The target is the catalytic domain of a bacterial pyruvate/ketoisovalerate oxidoreductase.

Target sequence: MPVTNVLLAGVGGQGVVLASELLALAAIAAGHDAKQGEFHGVAQRGGSVFSHVRFGDRVFSPTTRQGEVHFLLALEKLEALRYAHFVRAGGDILVNDHEIEPIRTMDERPYPKDAVAFLKNKGFAVKVLKATELAVELGNHRAANAVMLGALAEQLEIPGAVWVNVLNSRIPERLLELNRKAFEIGRKKGH

The site is a broad surface of strands, helices and loops. One strand runs from Asp33 to Phe39, beside helical residues such as Ala24 and Ile28, and leads into a loop from His40 to Val42. Phe50, Tyr83 and Phe86 supply aromatic surface, while Arg82, Arg109, Tyr111 and Phe118 offer a mixture of charges and rings.

The starting design is a 63-residue minibinder that meets this site with its N-terminal loop and its first and third helices.

Starting sequence: GYYHPGYNREFTEEFIESVLEAIKEENPEVYKKLKKKYKKYIKKPDEALLEFNDEVFYEWLKQ

A model of the two together, with the target as the first chain:
Amino acid sequence: MPVTNVLLAGVGGQGVVLASELLALAAIAAGHDAKQGEFHGVAQRGGSVFSHVRFGDRVFSPTTRQGEVHFLLALEKLEALRYAHFVRAGGDILVNDHEIEPIRTMDERPYPKDAVAFLKNKGFAVKVLKATELAVELGNHRAANAVMLGALAEQLEIPGAVWVNVLNSRIPERLLELNRKAFEIGRKKGH
Amino acid sequence: GYYHPGYNREFTEEFIESVLEAIKEENPEVYKKLKKKYKKYIKKPDEALLEFNDEVFYEWLKQ
């Protein structure tokens, strides 16, 4: 199986690292080799956070080269723009329709006003979900990462039973029903 | 198997170097600009990581 390269991005507190860990563990449980790398600068609180997850028959490095990412999973719209340059031509971008005011402004530099339209014009296959709104309806906005992970899972060939086992193993029991429901809704919306 | 180094300086250095190398291959002028501006990436990559990502992003927008 060739290597699948996923980049997960968002703002601190959105659960990017947990989502990337769950993905890596699901790949391992499905019989793949997997590597995960996480990145955040000195501005960890409220700043940009991203993680690379790679899985397949054999993975030699945790980082994906620029232009070689197959799937970008972005929990915030500006972060989708910020990391889109890693995505291969015609690659897939799953983006949460959510905006968080950045700690650092980009007002002095030009950037697209309509992130989704810009990314589609660049040739990416963009899927937009209201994952934060869905998570709020379930009772906790912090489950938005599980919604987005479910949508990504719909694009992958990892069996559903594997995902259930990984969620059970990593999510505290008190939060498990919420995150399983969020994940299942994400799979349906990733249709 | 599964490998997860977590956050660490050497991994961040590898990341920045891999991005610069890819840019060098595709756009040597952008590479020269980024390398000149962010020479310290090699020495202090975790302090410059977000600034580096922003500069790569803005150069990409110009294309």

Every structure and every effect on binding described here comes from computation, not measurement. Substitutions are always in the binder, and each mutant is made from and compared with the incumbent, the best design so far.

What does Y58D do in the third helix?

Prediction: The calculation ranks the mutant about level with the incumbent, which stays. The binder's Tyr58 lies against the target's Met106 and Arg109, and aspartate trades that packing for a salt bridge to Arg109. The binder's Asp54 also pairs with this arginine while its Glu55 lets go, so the gains and losses may simply cancel.

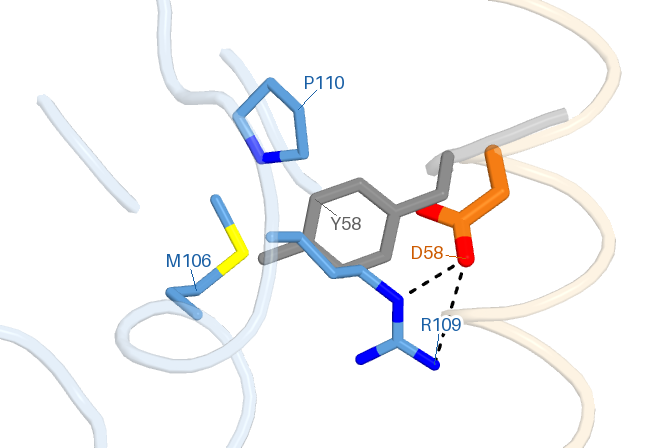
Y58D near the target's Met106, Arg109 and Pro110, with the old side chain in gray, the new one in orange and target residues in blue. Throughout, dashed lines are the polar contacts of just the one model drawn; the text follows the consensus of the predictions, so the two can differ.

How does N53L fare, in the same helix?

Prediction: It is predicted to bind more weakly and is dropped. The binder's Asn53 both packs against and hydrogen-bonds to the target's Tyr83. Leucine is similar in size but cannot form that bond, which may be the cost, although the mutant cannot be placed on the target reliably enough to tell.

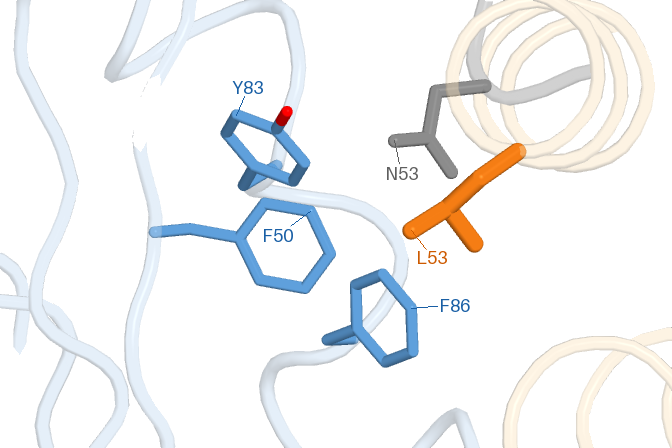
N53L, overlaid on the incumbent's pose, near the target's Phe50, Tyr83 and Phe86.

What about Y2F + D46S + V56I?

Prediction: The calculation disfavors the combination. In the incumbent, Tyr2 rests on the target's Ala24 and Ile28 and hydrogen-bonds to Gln36, Asp46 grazes the target's Gly41 and Val42, and Val56 leans on the target's His85. Phenylalanine lacks tyrosine's hydroxyl, but with an uncertain binding mode and three substitutions, none can be singled out.

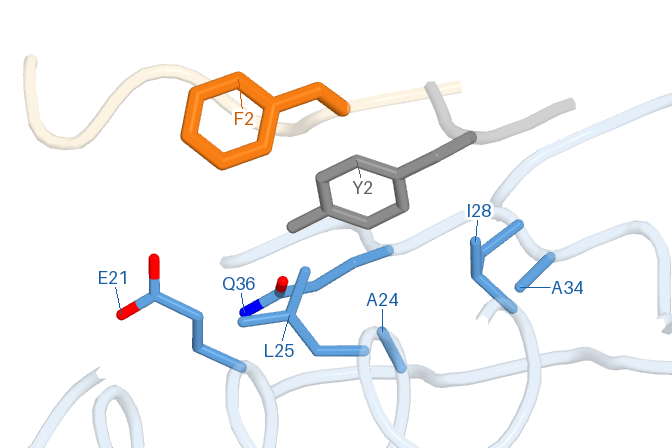
Y2F, overlaid on the incumbent's pose, near the target's Ala24, Ile28 and Gln36.

Near the binder's C-terminus, what follows from W60S?

Prediction: Weaker binding is expected, so the incumbent stands. The binder's Trp60 spreads across the target's Ala84, His85, Phe118, Lys122 and Phe124. No dependable pose emerges with serine, which is probably too small and polar to cover this largely hydrophobic patch.

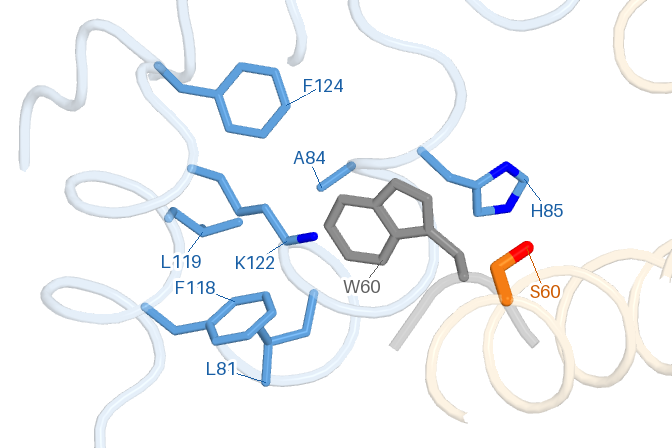
W60S, overlaid on the incumbent's pose, near the target's Ala84, His85, Phe118, Lys122 and Phe124.

How does the calculation treat H4L + P5T + E51W?

Prediction: This mutant is disfavored and set aside. The binder's His4 packs on the target's Gln36 and hydrogen-bonds to Glu38, whereas binder Pro5 only brushes Gln36 and binder Glu51 has no lasting contact. A leucine side chain cannot bond to Glu38, and losing proline may loosen the loop. Both explanations are tentative, since the modelled complex is unreliable.

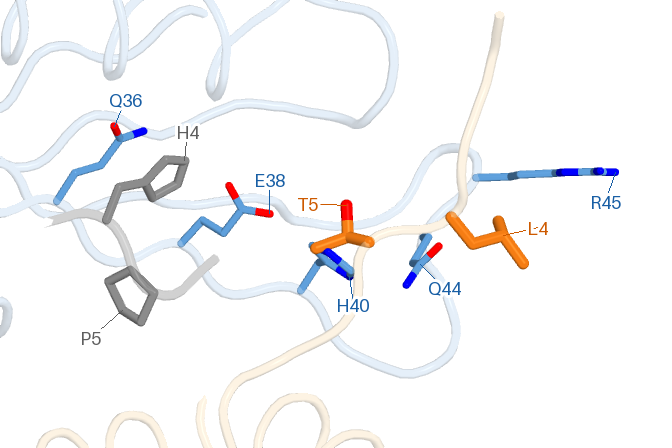
H4L + P5T, overlaid on the incumbent's pose, near the target's Gln36, Glu38 and His40.

What happens with D54Y?

Prediction: The mutant is predicted to bind more weakly, and aspartate stays. The binder's Asp54 forms a salt bridge with the target's Arg82. Tyrosine removes the negative charge and adds bulk, either of which could explain why the binder no longer finds a well-defined position.

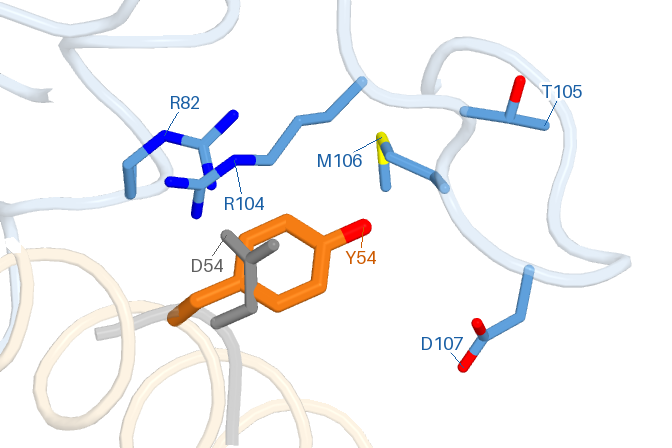
D54Y near the target's Arg82, Arg104 and Met106.

And L61F, toward the end of that helix?

Prediction: Phenylalanine is disfavored by the calculation and is not kept. The binder's Leu61 nestles against the target's Tyr111, Pro112 and Phe118. A ring is also hydrophobic, but its flat, rigid shape may fit less well than a branched chain. The mutant's placement is too doubtful to confirm this.

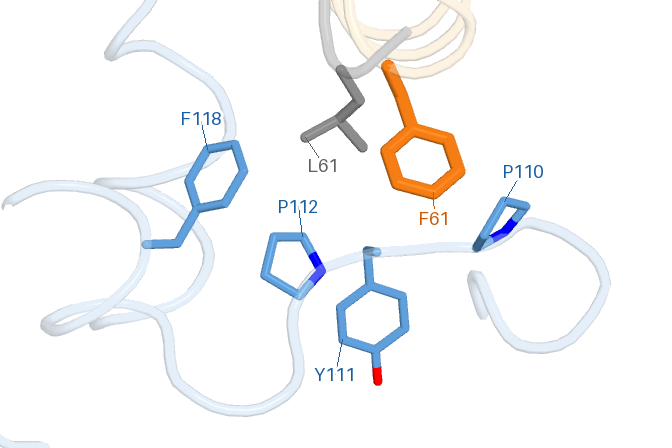
L61F, overlaid on the incumbent's pose, near the target's Tyr111, Pro112 and Phe118.

Where does E47Y + Y58F + L61Y land?

Prediction: It lands below the incumbent, with weaker predicted binding. The original Glu47 hardly reaches the target's Val42, Tyr58 covers the target's Met106 and Arg109, and Leu61 sits by the target's Tyr111, Pro112 and Phe118. A ring at binder position 61 is again suspect, but the pose is uncertain and the other substitutions may contribute.

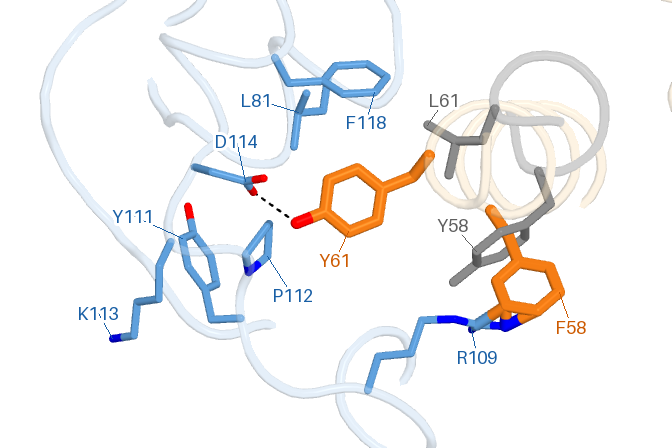
L61Y + Y58F near the target's Arg109, Tyr111, Pro112 and Phe118.

What comes of H4Y + F11L, in the N-terminal loop and first helix?

Prediction: The pair is predicted to bind more tightly and becomes the incumbent. Like histidine, the binder's Tyr4 packs on the target's Gln36 and hydrogen-bonds to Glu38. The binder's Leu11 keeps the target's Phe39 and Pro62 but gives up Gly37 and Thr63, and binder Phe15 loses touch with the target's His52. Tyrosine may bond better or leucine may fit more easily; the contacts do not say which.

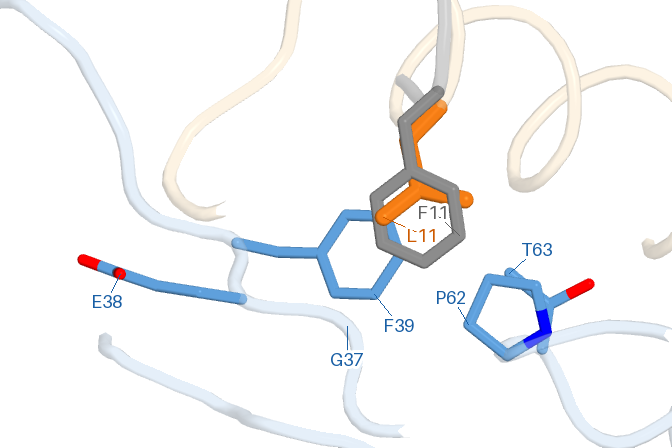
F11L near the target's Gly37, Phe39, Pro62 and Thr63.

How does A22I + L49Y compare?

Prediction: The calculation disfavors it, and neither substitution is retained. The binder's Ala22 just reaches the target's Gln66, and its Leu49 packs against the target's Phe39, His40 and Phe50. Both replacements are larger, so crowding is plausible, though there is no trustworthy pose to show it.

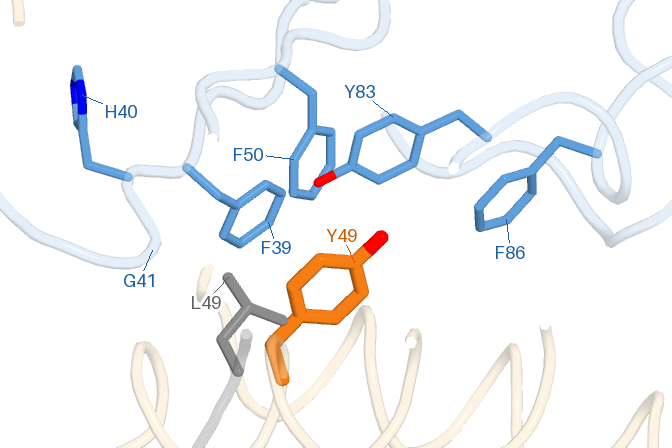
L49Y near the target's Phe39, His40 and Phe50.

What is the effect of L50D, in the third helix?

Prediction: Tighter binding is predicted, and this mutant takes over as incumbent. The binder's Leu50 lies against the target's Gly41 and Ser48, while aspartate only skims Gly41. No new bond accounts for the gain. Perhaps a short polar side chain suits these small target residues better than a bulky hydrophobic one.

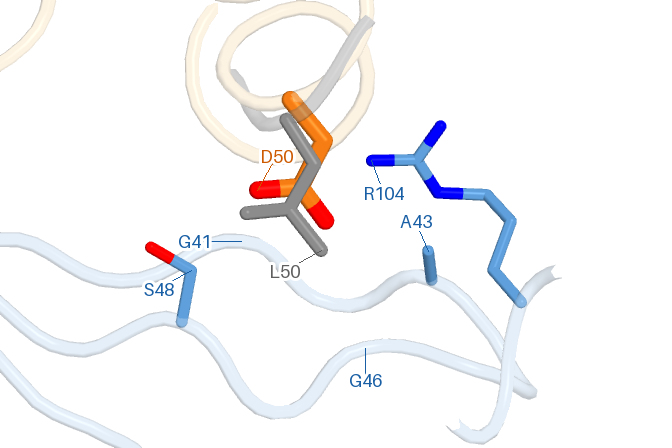
L50D near the target's Gly41, Ser48 and Arg104.

What does the calculation make of Y2I + T12F + A22Y?

Prediction: It strongly disfavors the mutant, which is discarded. The binder's Tyr2 covers the target's Ala24, Leu25 and Ile28 and bonds to Gln36, and isoleucine has neither its ring nor its hydroxyl. Large rings also replace binder Thr12, at the edge of the target's Phe39, and binder Ala22, against the target's Gln66. With no convincing complex, the loss cannot be divided among them.

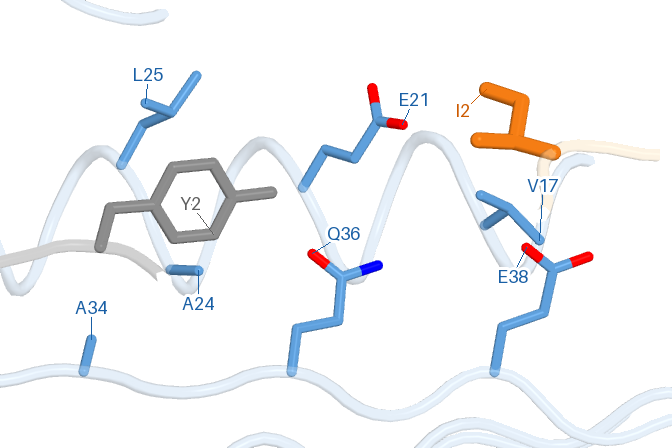
Y2I, overlaid on the incumbent's pose, near the target's Ala24, Leu25 and Gln36.

What about F15G + E47M + V56W?

Prediction: This mutant is predicted to bind much more weakly and goes no further. The binder's Phe15 sits among the target's Phe39, Phe50, Thr63 and Phe86; glycine would leave that space empty and tends to destabilize helices. Binder Glu47, against the target's Val42, and binder Val56, against His85, change too. The binding mode is unresolved, so glycine is only a likely contributor.

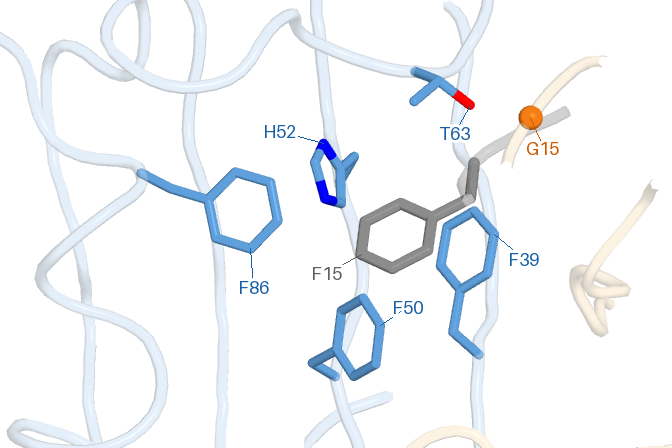
F15G, overlaid on the incumbent's pose, near the target's Phe39, Phe50, Thr63 and Phe86.

How does D46Y perform, early in the third helix?

Prediction: It is strongly favored by the calculation and becomes the incumbent. The binder's Asp46 makes only glancing contact with the target's His40, Gly41 and Val42, and tyrosine likewise just brushes Gly41 and Val42. The new contacts lie elsewhere: binder Tyr7 hydrogen-bonds to the backbone of the target's His40, and binder Asn53 packs on the target's Tyr83. The benefit may be indirect, as the ring's own contacts do not explain it.

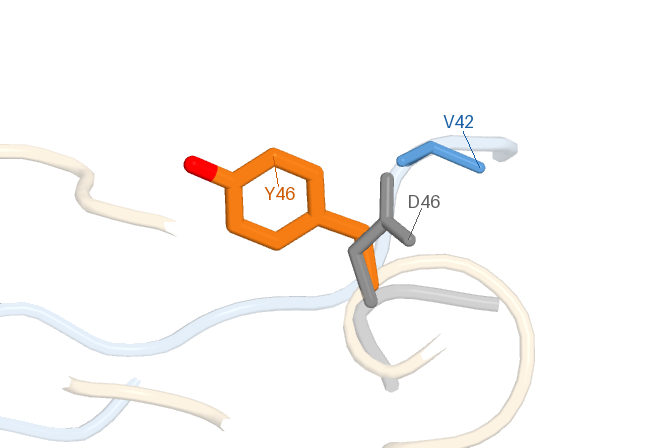
D46Y near the target's Val42.

In the first helix, what does L11Y do?

Prediction: Predicted binding is far weaker, so leucine stays. The binder's Tyr11 keeps leucine's contacts with the target's Phe39 and Pro62, adds Gly37, and hydrogen-bonds to Thr63. More contact is thus no guarantee of a better prediction. The ring may be cramped, or burying its hydroxyl may cost more than the bond repays.

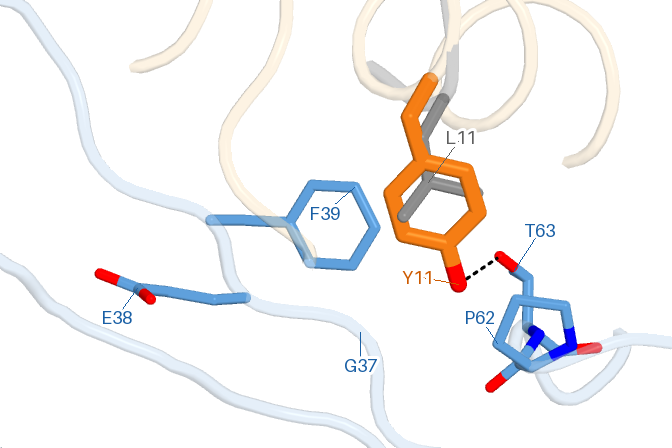
L11Y near the target's Gly37, Phe39, Pro62 and Thr63.

What results from E13K + F15L + E26T, all in that helix?

Prediction: The mutant is predicted to bind more tightly and replaces the incumbent. The binder's Leu15 keeps phenylalanine's partners, the target's Phe39, Phe50, Thr63 and Phe86, and also reaches His52. Binder position 13 stays clear of the target, binder Thr26 grazes the target's Gln66, and binder Asn53 regains its hydrogen bond to the target's Tyr83. Leucine may fit better, but removing two negative charges could also matter.

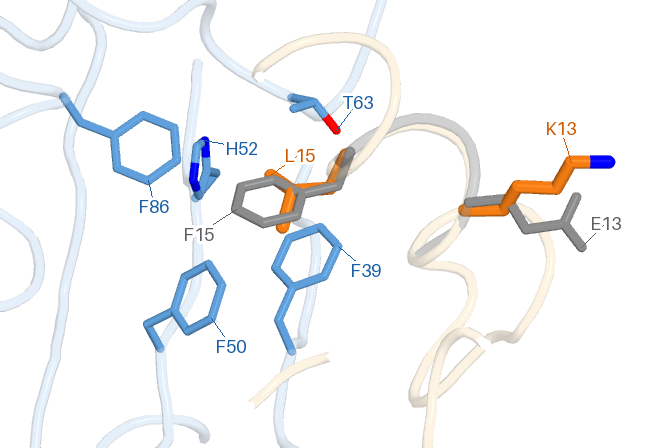
F15L + E13K, with the target's Phe39, Phe50, His52, Thr63 and Phe86.

How does Y46R fare?

Prediction: The calculation finds little to choose between the two, and tyrosine stays. Like tyrosine, the binder's Arg46 only skims the target's Gly41 and Val42, and it also brushes His40. Binder Leu49 gains the target's Phe50 while binder Leu15 loses the target's His52. Since such different side chains do about equally well, the earlier gain may reflect greater length or the removal of aspartate's charge.

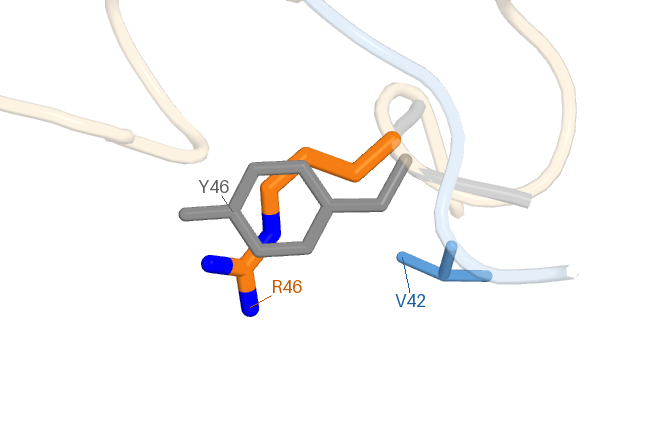
Y46R near the target's Val42.

The best design overall carries H4Y + F11L + E13K + F15L + E26T + D46Y + L50D. It is predicted to bind far more tightly than the start, with a confidently modelled interface.

Final sequence: GYYYPGYNRELTKELIESVLEAIKETNPEVYKKLKKKYKKYIKKPYEALDEFNDEVFYEWLKQ

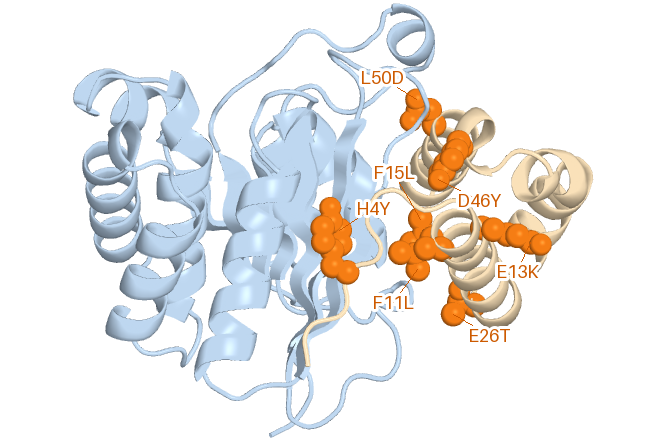
The final complex, with the target in pale blue, the binder in pale orange and side chains that differ from the start as orange spheres.

The predictions favor a binder whose N-terminal loop pairs backbone to backbone with the target's strand at Ala34 and Gln36. Rings that can hydrogen-bond suit this loop: binder Tyr2 bonds to the target's Gln36, Tyr4 to Glu38, and Tyr7 to the backbone of His40 and Gly41. Around the target's Phe39, the favored design uses leucines at binder positions 11, 15 and 49, although the evidence for each comes partly or wholly from combined substitutions.

In the third helix, single substitutions support keeping binder Asn53 for the target's Tyr83, Asp54 for Arg82, Trp60 for the patch around His85 and Phe118, and Leu61 for Tyr111 and Pro112. Binder Phe57, never varied, packs beside the target's Leu81 and Arg82, and position 58 accepts tyrosine or aspartate next to the target's Arg109. Near the target's Gly41, the calculation prefers aspartate to leucine at binder position 50, and tyrosine or arginine to aspartate at 46.

The predictions argue against tyrosine at binder position 11, rings at 61, shrinking Trp60 to serine, and giving up the polar partners of the target's Tyr83 and Arg82. Less certainly, they also discourage replacing binder Tyr2, emptying position 15 or enlarging Ala22.